The target is a YbaB/EbfC family nucleoid-associated protein from Mesonia.

Target sequence: MFGDMMNKLQETQKKVEETKERLKNVSLQESTTDDLLKITISAAREIKHIEIADELLEDKEQLEDYLILTLNKAIQKANDMHEAEIAAVAKEGMPNIPGMDMFK

Starting binder, a nanobody numbered sequentially along its chain: EVQLVESGGGLVQAGESLRLSCAASGSVSLDEWVGWYRQPPGKQREGVAAIWDGRTLIYAESVKGRFAISKANAKNTVYLQMNSLRPEDTAVYYCKVDDEGEEYWGQGTQVTVSS

In silico complex, binder last:
Amino acid sequence: MFGDMMNKLQETQKKVEETKERLKNVSLQESTTDDLLKITISAAREIKHIEIADELLEDKEQLEDYLILTLNKAIQKANDMHEAEIAAVAKEGMPNIPGMDMFK
Amino acid sequence: EVQLVESGGGLVQAGESLRLSCAASGSVSLDEWVGWYRQPPGKQREGVAAIWDGRTLIYAESVKGRFAISKANAKNTVYLQMNSLRPEDTAVYYCKVDDEGEEYWGQGTQVTVSS
């Protein structure tokens, strides 16, 4: 009984670490409703790409406002996915992302 | 009736780029799951890149940083930009769409990368 619990805990910890590595290859895109600013952030919470329309470059204050809003929203969504995927693997042994094991 | 039409494959030299396209026809949505898969010679089909739930991009480790998936909703088309191609990227590439519990596959397009 105790040895089985320890083995299961070790397997769960391994799955969680493997999931953290795979989440580096999962990205979320967040944009403003007018598509003038687009952010790509990984589910490991690293910003990968920022795309700024030329129109937005002509208004520094608008660009700064858009960056604050869009970056914070992107960070929140990436964190929510990261935490949800780790929780799913820790609780049920399987991630929410369908077919993730095919993407090695 | 749903059809997925792939294009853009061919023969290229290592280090070159290709852009694959998959145009979906019929009443199918690309909003749930659309992805690219490949089958290298003598190997099992493997995932390359996918868009899940409209905004989540998934890549195989072997193609991360070299390949980019995107879609154009107005054209109901998904793309795979393949940069810095290597001989090990040689495969038949398939697009797949999951929509409303159904799975749809294209016929495949051959990509051959010579050294």

All structures and binding outcomes described here are computed, not measured.

## Mutant 1: Thr56Trp

A change is made to the binder's CDR2: Thr56Trp. The predicted outcome for binding is an improvement. Threonine reaches only target Leu28 and Met81, whereas tryptophan also lies against Val26, Ser27, Ala43 and Lys77. Covering this largely nonpolar patch with a broad ring appears to outweigh the loss of binder Arg55's salt bridge to target Glu30 and its backbone hydrogen bond to Gln29. This mutant becomes the parent sequence.

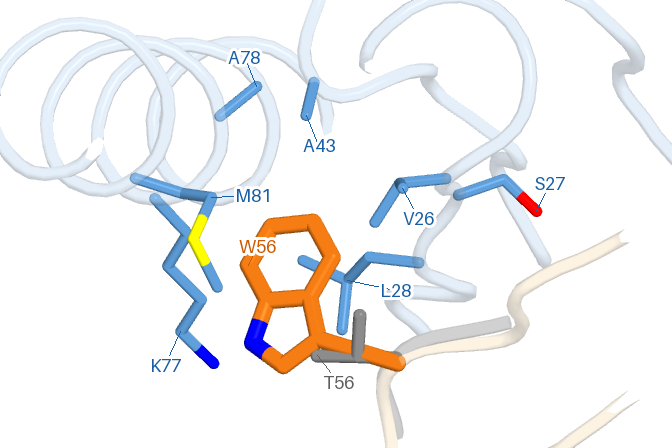
Thr56Trp, with the old side chain in gray, the new one in orange, and target residues including Val26, Leu28, Lys77 and Met81 in blue. Only one of the repeated predictions is pictured each time, with dashes for its possible hydrogen bonds; some don't hold up in repeat predictions, and the text doesn't count them.

## Mutant 2: Arg55Tyr and Tyr59Ile

The model suggests that Arg55Tyr with Tyr59Ile, both in CDR2, leaves affinity for the target much lower than before. In the parent sequence, Arg55 rests on target Leu28 near Lys77, and Tyr59 makes a backbone hydrogen bond with target Asn25. The mutant cannot be placed reliably on the target, so there are no new contacts to explain the drop. Neither edit is kept.

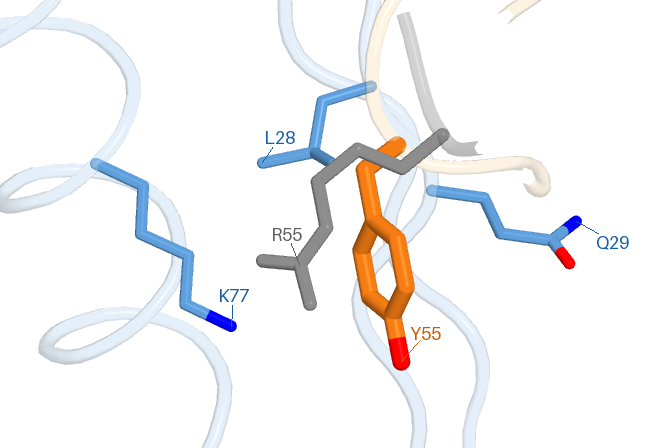
Arg55Tyr overlaid on the parent's pose, beside target Leu28, Gln29 and Lys77.

## Mutant 3: Trp33Phe and Tyr59Phe

The Trp33Phe, Tyr59Phe form of the binder is predicted to grip the target more tightly. In CDR1, Trp33 touches target Ile97, Pro98 and Phe103, while the smaller phenylalanine here touches only Pro98. Position 59 keeps its backbone bond to target Asn25. Binder Arg45, Trp56 and Ile58 gain contacts with target Met102, Ala78 and Ile97 respectively, so the surrounding interface may settle closer. The edits' effects cannot be separated, and both enter the parent sequence.

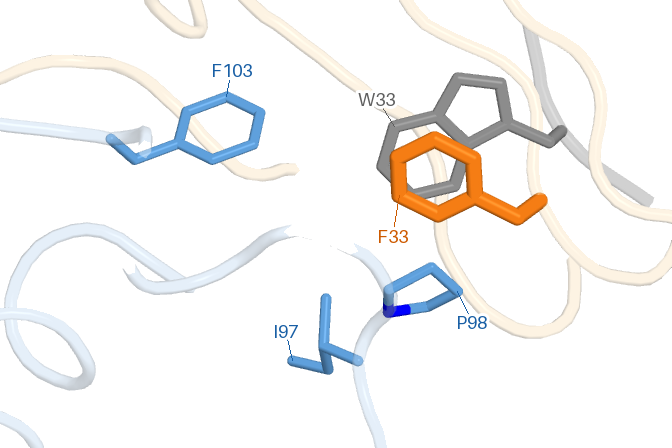
Trp33Phe beside target Ile97, Pro98 and Phe103.

## Mutant 4: Leu57Tyr and Phe59Leu

Two changes are made to CDR2: Leu57Tyr and Phe59Leu. The predicted outcome for binding is a steep decline. Tyr57 keeps the backbone hydrogen bond to target Ser27 and adds packing there, but Leu59 loses the backbone bond to target Asn25 and only grazes it. Binder Ile58 also parts from target Ile97. A disturbed backbone pairing may be the cause, though neither edit is tested alone. The parent sequence is unchanged.

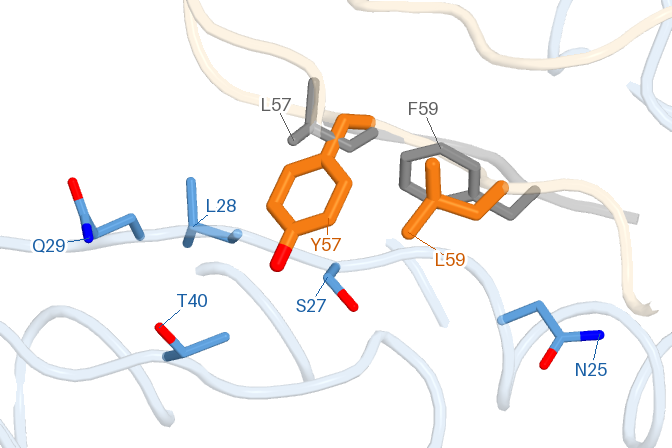
Leu57Tyr and Phe59Leu with target Asn25, Ser27, Leu28 and Gln29.

## Mutant 5: Asp98Tyr

The model suggests that Asp98Tyr, in CDR3, leaves affinity about where it was. Both side chains rest against target Pro98. The aromatic ring finds no further partner, which probably explains why its extra surface brings no benefit. The parent sequence keeps Asp98.

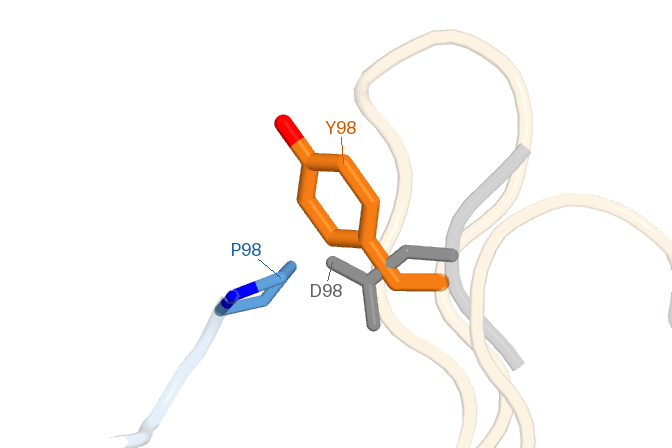
Binder edit Asp98Tyr next to target Pro98.

## Mutant 6: Trp56Ile

The Trp56Ile form of the binder is predicted to grip the target far less tightly. Isoleucine holds on to target Leu28 and Met81 but gives up Val26, Ser27, Ala43, Lys77 and Ala78. This single edit suggests that being hydrophobic is not enough at position 56, where the side chain also needs the breadth to span the patch. Trp56 stays.

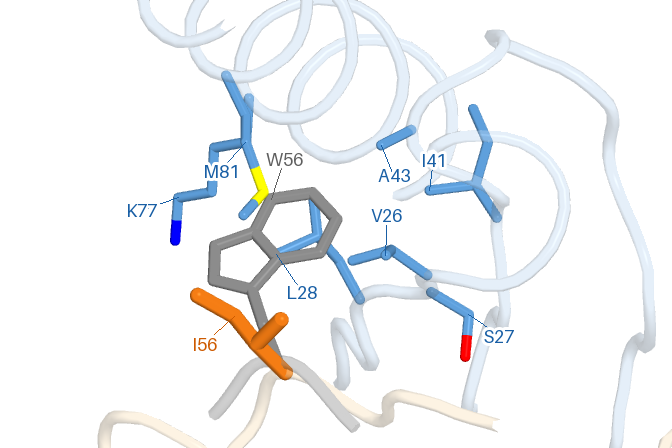
Trp56Ile among target residues including Val26, Leu28, Ala43, Lys77 and Met81.

## Mutant 7: Phe33Trp and Trp56Thr

Two binder positions return to their starting residues: Phe33Trp and Trp56Thr. The computed outcome for binding is a large decline. Trp33 regains target Ile97 and Phe103, and binder Arg55 recovers its bonds to target Gln29 and Glu30, but Thr56 touches only target Met81. In line with mutant 6, uncovering the patch beneath Trp56 is the likely main cost. Both reversions are dropped.

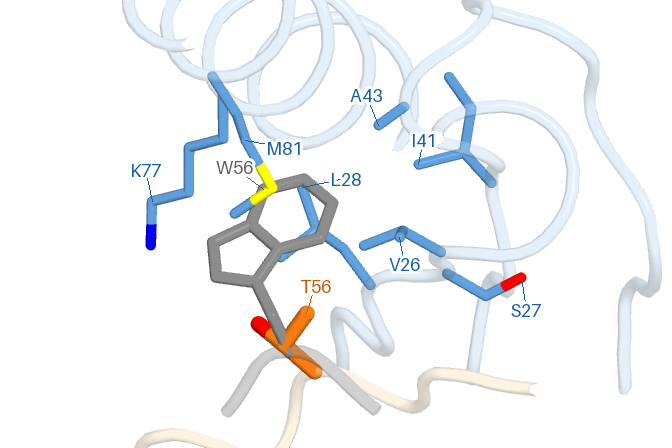
Trp56Thr with target residues including Val26, Leu28, Lys77 and Met81.

## Mutant 8: Arg55Gln and Lys96Arg

The model suggests that Arg55Gln with Lys96Arg leaves affinity higher than before. Glutamine preserves the contact with target Leu28 while removing a positive charge close to target Lys77. In CDR3, Lys96 only brushes target Pro98, and arginine just as lightly brushes Pro98, Gly99 and Met102. Relief of charge repulsion is a plausible explanation, but neither edit is isolated. Both join the parent sequence.

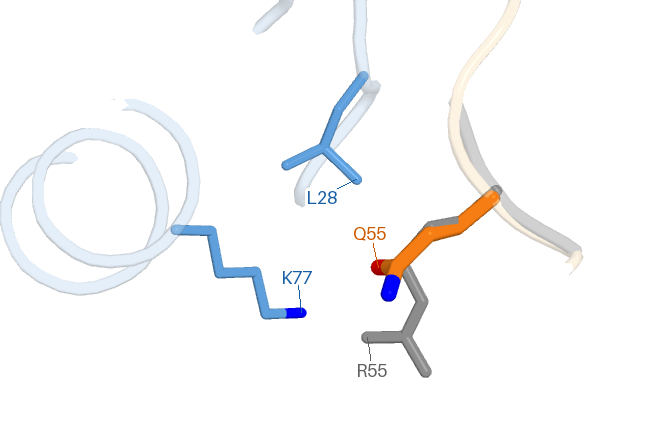
Arg55Gln beside target Leu28 and Lys77.

## Mutant 9: Ile58Tyr and Phe59Trp

The Ile58Tyr, Phe59Trp form of the binder is expected to hold the target much less tightly. Ile58, in CDR2, sits among target Val26, Ile97, Met100 and Phe103. Tyrosine loses Met100 and adds a hydrogen bond to the backbone of target Pro98. Trp59 keeps its backbone bond and adds packing against target Asn25 and Ser27. The contacts do not readily explain so large a fall, although the bigger rings may strain the fit. Neither edit is retained.

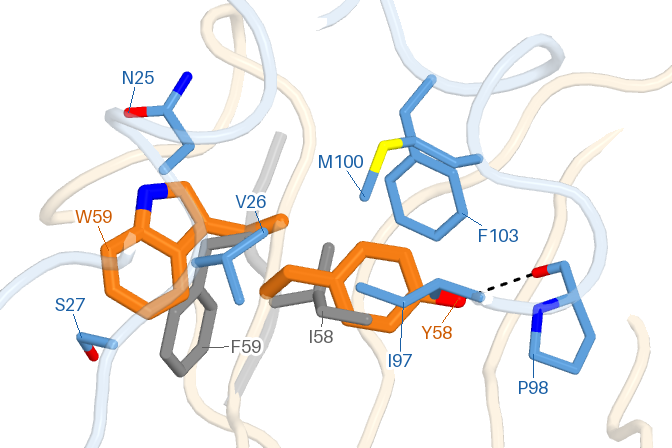
Ile58Tyr and Phe59Trp with target residues including Asn25, Val26, Pro98 and Met100.

## Mutant 10: Asp98Glu

A change is made to the binder: Asp98Glu. The predicted outcome for binding is essentially no change. Glutamate carries the same charge on a longer arm and, like aspartate, meets only target Pro98, so the added reach seems to have no use. The parent sequence stays as it is.

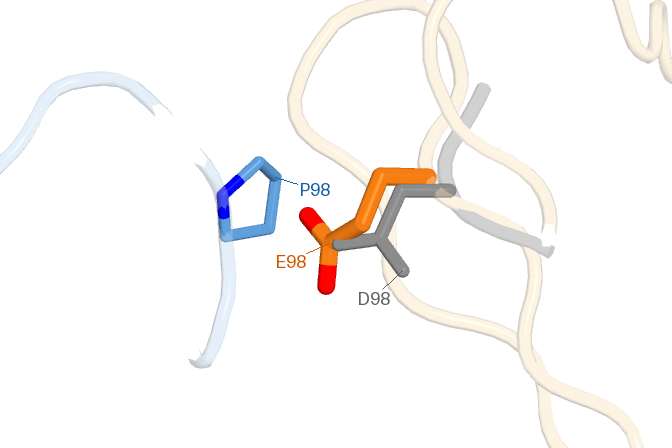
Binder edit Asp98Glu next to target Pro98.

## Mutant 11: Asp98Met

The model suggests that Asp98Met leaves affinity roughly where it was. Methionine also lies against target Pro98. Elsewhere, binder Ala50 gains target Phe103, while Phe33 and Ile58 lose target Ile97 and Met100 respectively. With acidic, aromatic and flexible nonpolar residues faring alike, side-chain chemistry at binder position 98 appears to matter little. The edit is not carried forward.

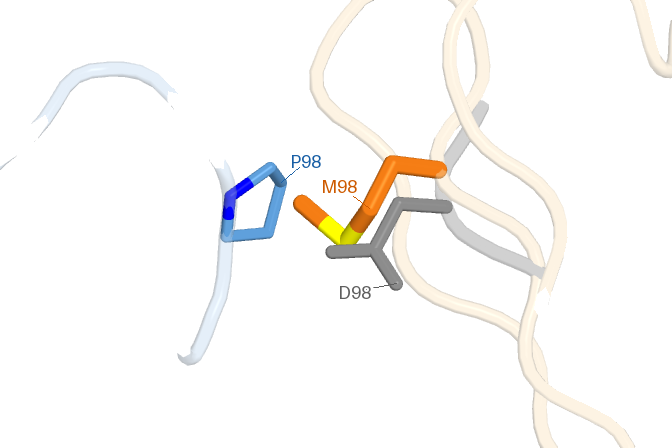
Binder edit Asp98Met next to target Pro98.

## Mutant 12: Leu57Pro and Ile58Phe

The Leu57Pro, Ile58Phe form of the binder is predicted to grip the target far less tightly. No dependable bound structure emerges, so any explanation rests on the parent's contacts. Proline lacks a backbone amide hydrogen and could break position 57's pairing with target Ser27, while phenylalanine could crowd the nonpolar cluster that Ile58 occupies. Both edits are discarded.

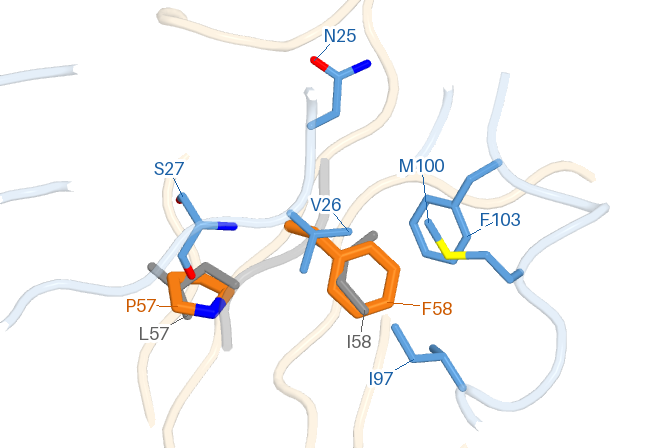
Leu57Pro and Ile58Phe overlaid on the parent's pose, with target Val26, Ser27, Ile97, Met100 and Phe103.

## Mutant 13: Trp56Thr and Arg96Lys

Two reversions are made in the binder: Trp56Thr and Arg96Lys. The predicted outcome for binding is a sharp decline. The mutant's placement on the target is too uncertain to give contacts. In the parent sequence, Trp56 covers a wide patch and Arg96 hardly reaches the target, so losing the tryptophan is the likelier cause, as mutant 6 also suggests. The parent sequence keeps Trp56 and Arg96.

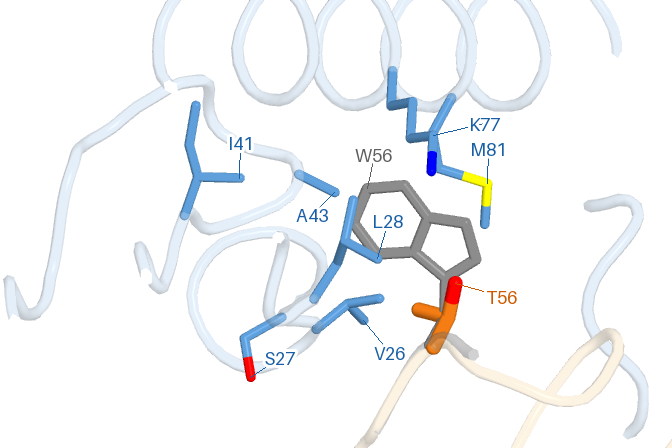
Trp56Thr overlaid on the parent's pose, near target Val26, Leu28, Lys77 and Met81.

## Mutant 14: Ala50Val

The model suggests that Ala50Val, in CDR2, leaves affinity lower than before. Alanine only skims target Phe103, and valine packs against it. However, binder Phe33, Trp52 and Asp98 lose their contacts with target Ile97, Asn96 and Pro98 respectively. The added bulk may nudge this target loop away, making one contact at the expense of others. Ala50 stays.

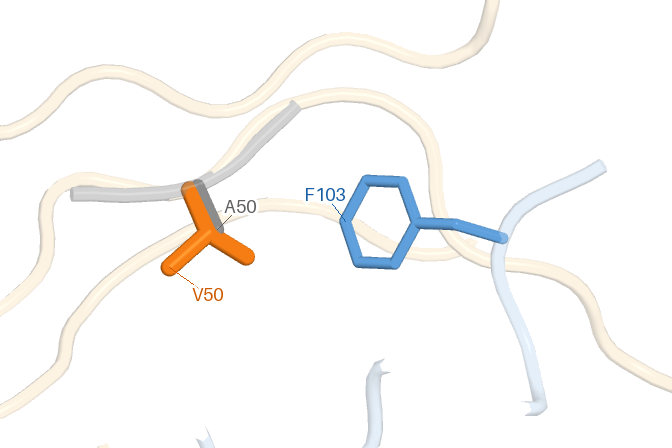
Ala50Val beside target Phe103.

## Mutant 15: Phe33Tyr and Ile58Thr

The Phe33Tyr, Ile58Thr form of the binder is expected to grip the target less tightly. Tyr33 gains a hydrogen bond to the backbone of target Pro98 but loses Ile97. The smaller, more polar Thr58 keeps target Phe103 and gives up Val26, Ile97 and Met100. Binder Phe59 and Glu61 also lose their hydrogen bonds to target Asn25. Underfilling the nonpolar cluster may loosen its surroundings, though either edit could contribute. Neither is kept.

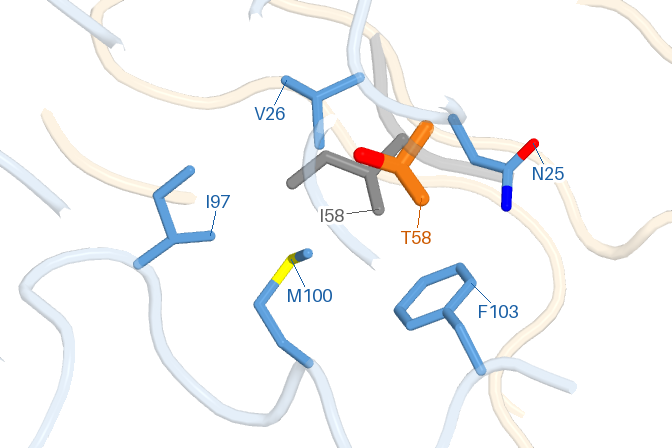
Ile58Thr with target Asn25, Val26, Ile97, Met100 and Phe103.

## Mutant 16: Ala50Ile and Ile58Thr

Two changes are made to the binder: Ala50Ile and Ile58Thr. The computed outcome for binding is a large decline. Ile50 presses on target Phe103, while Thr58 retains Met100 and Phe103 but loses Val26 and Ile97. The hydrogen bonds from binder Phe59 and Glu61 to target Asn25 disappear again. Bulk added at position 50 does not seem to replace bulk removed at 58. The parent sequence is unchanged.

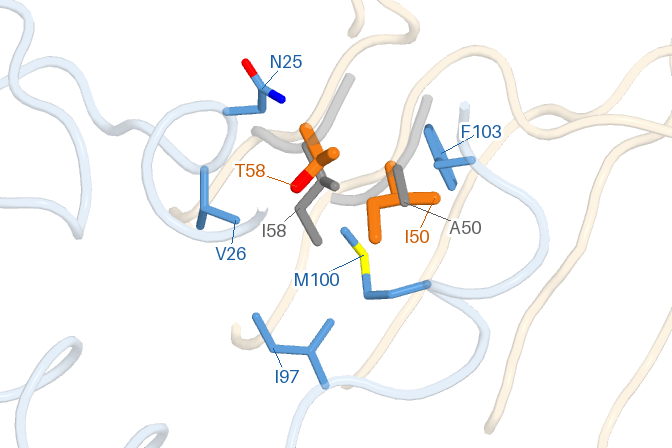
Ala50Ile and Ile58Thr with target Asn25, Val26, Ile97, Met100 and Phe103.

## Mutant 17: Ala50Trp and Leu57Arg

The model suggests that Ala50Trp with Leu57Arg leaves affinity far lower than before. It gives no trustworthy arrangement of the complex. Since even valine is unfavorable at position 50, tryptophan plausibly crowds the target loop around Phe103. The effect of arginine at 57, where the parent's backbone bonds to target Ser27, cannot be judged separately. Neither edit is adopted.

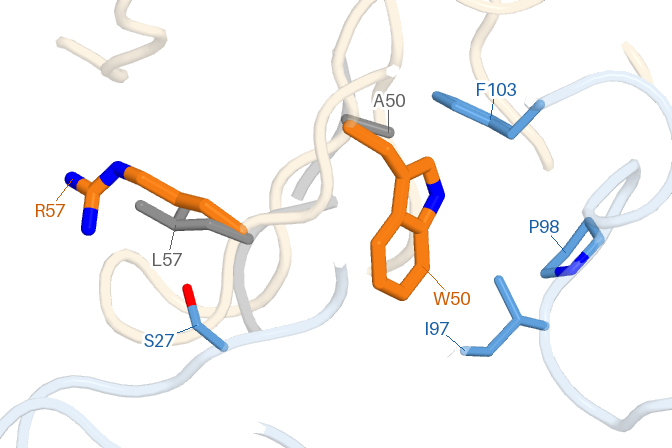
Ala50Trp and Leu57Arg overlaid on the parent's pose, with target Ser27, Ile97, Pro98 and Phe103.

## The best design and what the target favors

The best design is mutant 8, which carries Trp33Phe, Arg55Gln, Thr56Trp, Tyr59Phe and Lys96Arg. Its predicted binding is far better than the starting binder's, and its interface is modelled with confidence.

Final sequence: EVQLVESGGGLVQAGESLRLSCAASGSVSLDEFVGWYRQPPGKQREGVAAIWDGQWLIFAESVKGRFAISKANAKNTVYLQMNSLRPEDTAVYYCRVDDEGEEYWGQGTQVTVSS

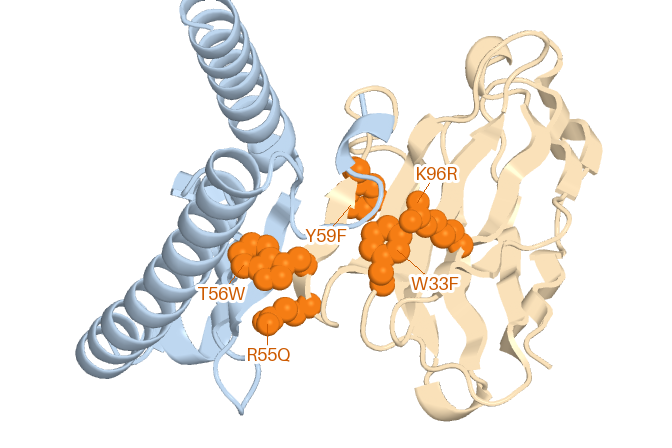
The final complex, with the target in pale blue, the binder in pale orange and the side chains that differ from the start as orange spheres.

The predictions favor an interface carried largely by CDR2. The clearest preference is for tryptophan at binder position 56, spanning the target's Val26 to Leu28 strand and its helical Lys77, Ala78 and Met81. Isoleucine appears to suit position 58, bridging target Val26 and the loop residues Ile97, Met100 and Phe103, although its replacements all come paired with other edits. Positions 57 and 59 supply backbone hydrogen bonds to target Ser27 and Asn25, which leucine and phenylalanine preserve.

Against the target loop, the predictions favor a small alanine at binder position 50, alongside the aromatic Phe33, Tyr37 and Trp52. Framework Gly47 and Glu61 add backbone bonds to target Met102 and Lys104. Positions 37, 47, 52 and 61 are untested, and support for Phe33, Arg96 and a neutral Gln55 near target Lys77 comes only from paired edits. Binder position 98 tolerates every residue tried.

For predicted affinity, the things to avoid are shrinking position 56, enlarging 50, and probably making 58 aromatic or polar or disturbing the backbone pairing at 57 and 59.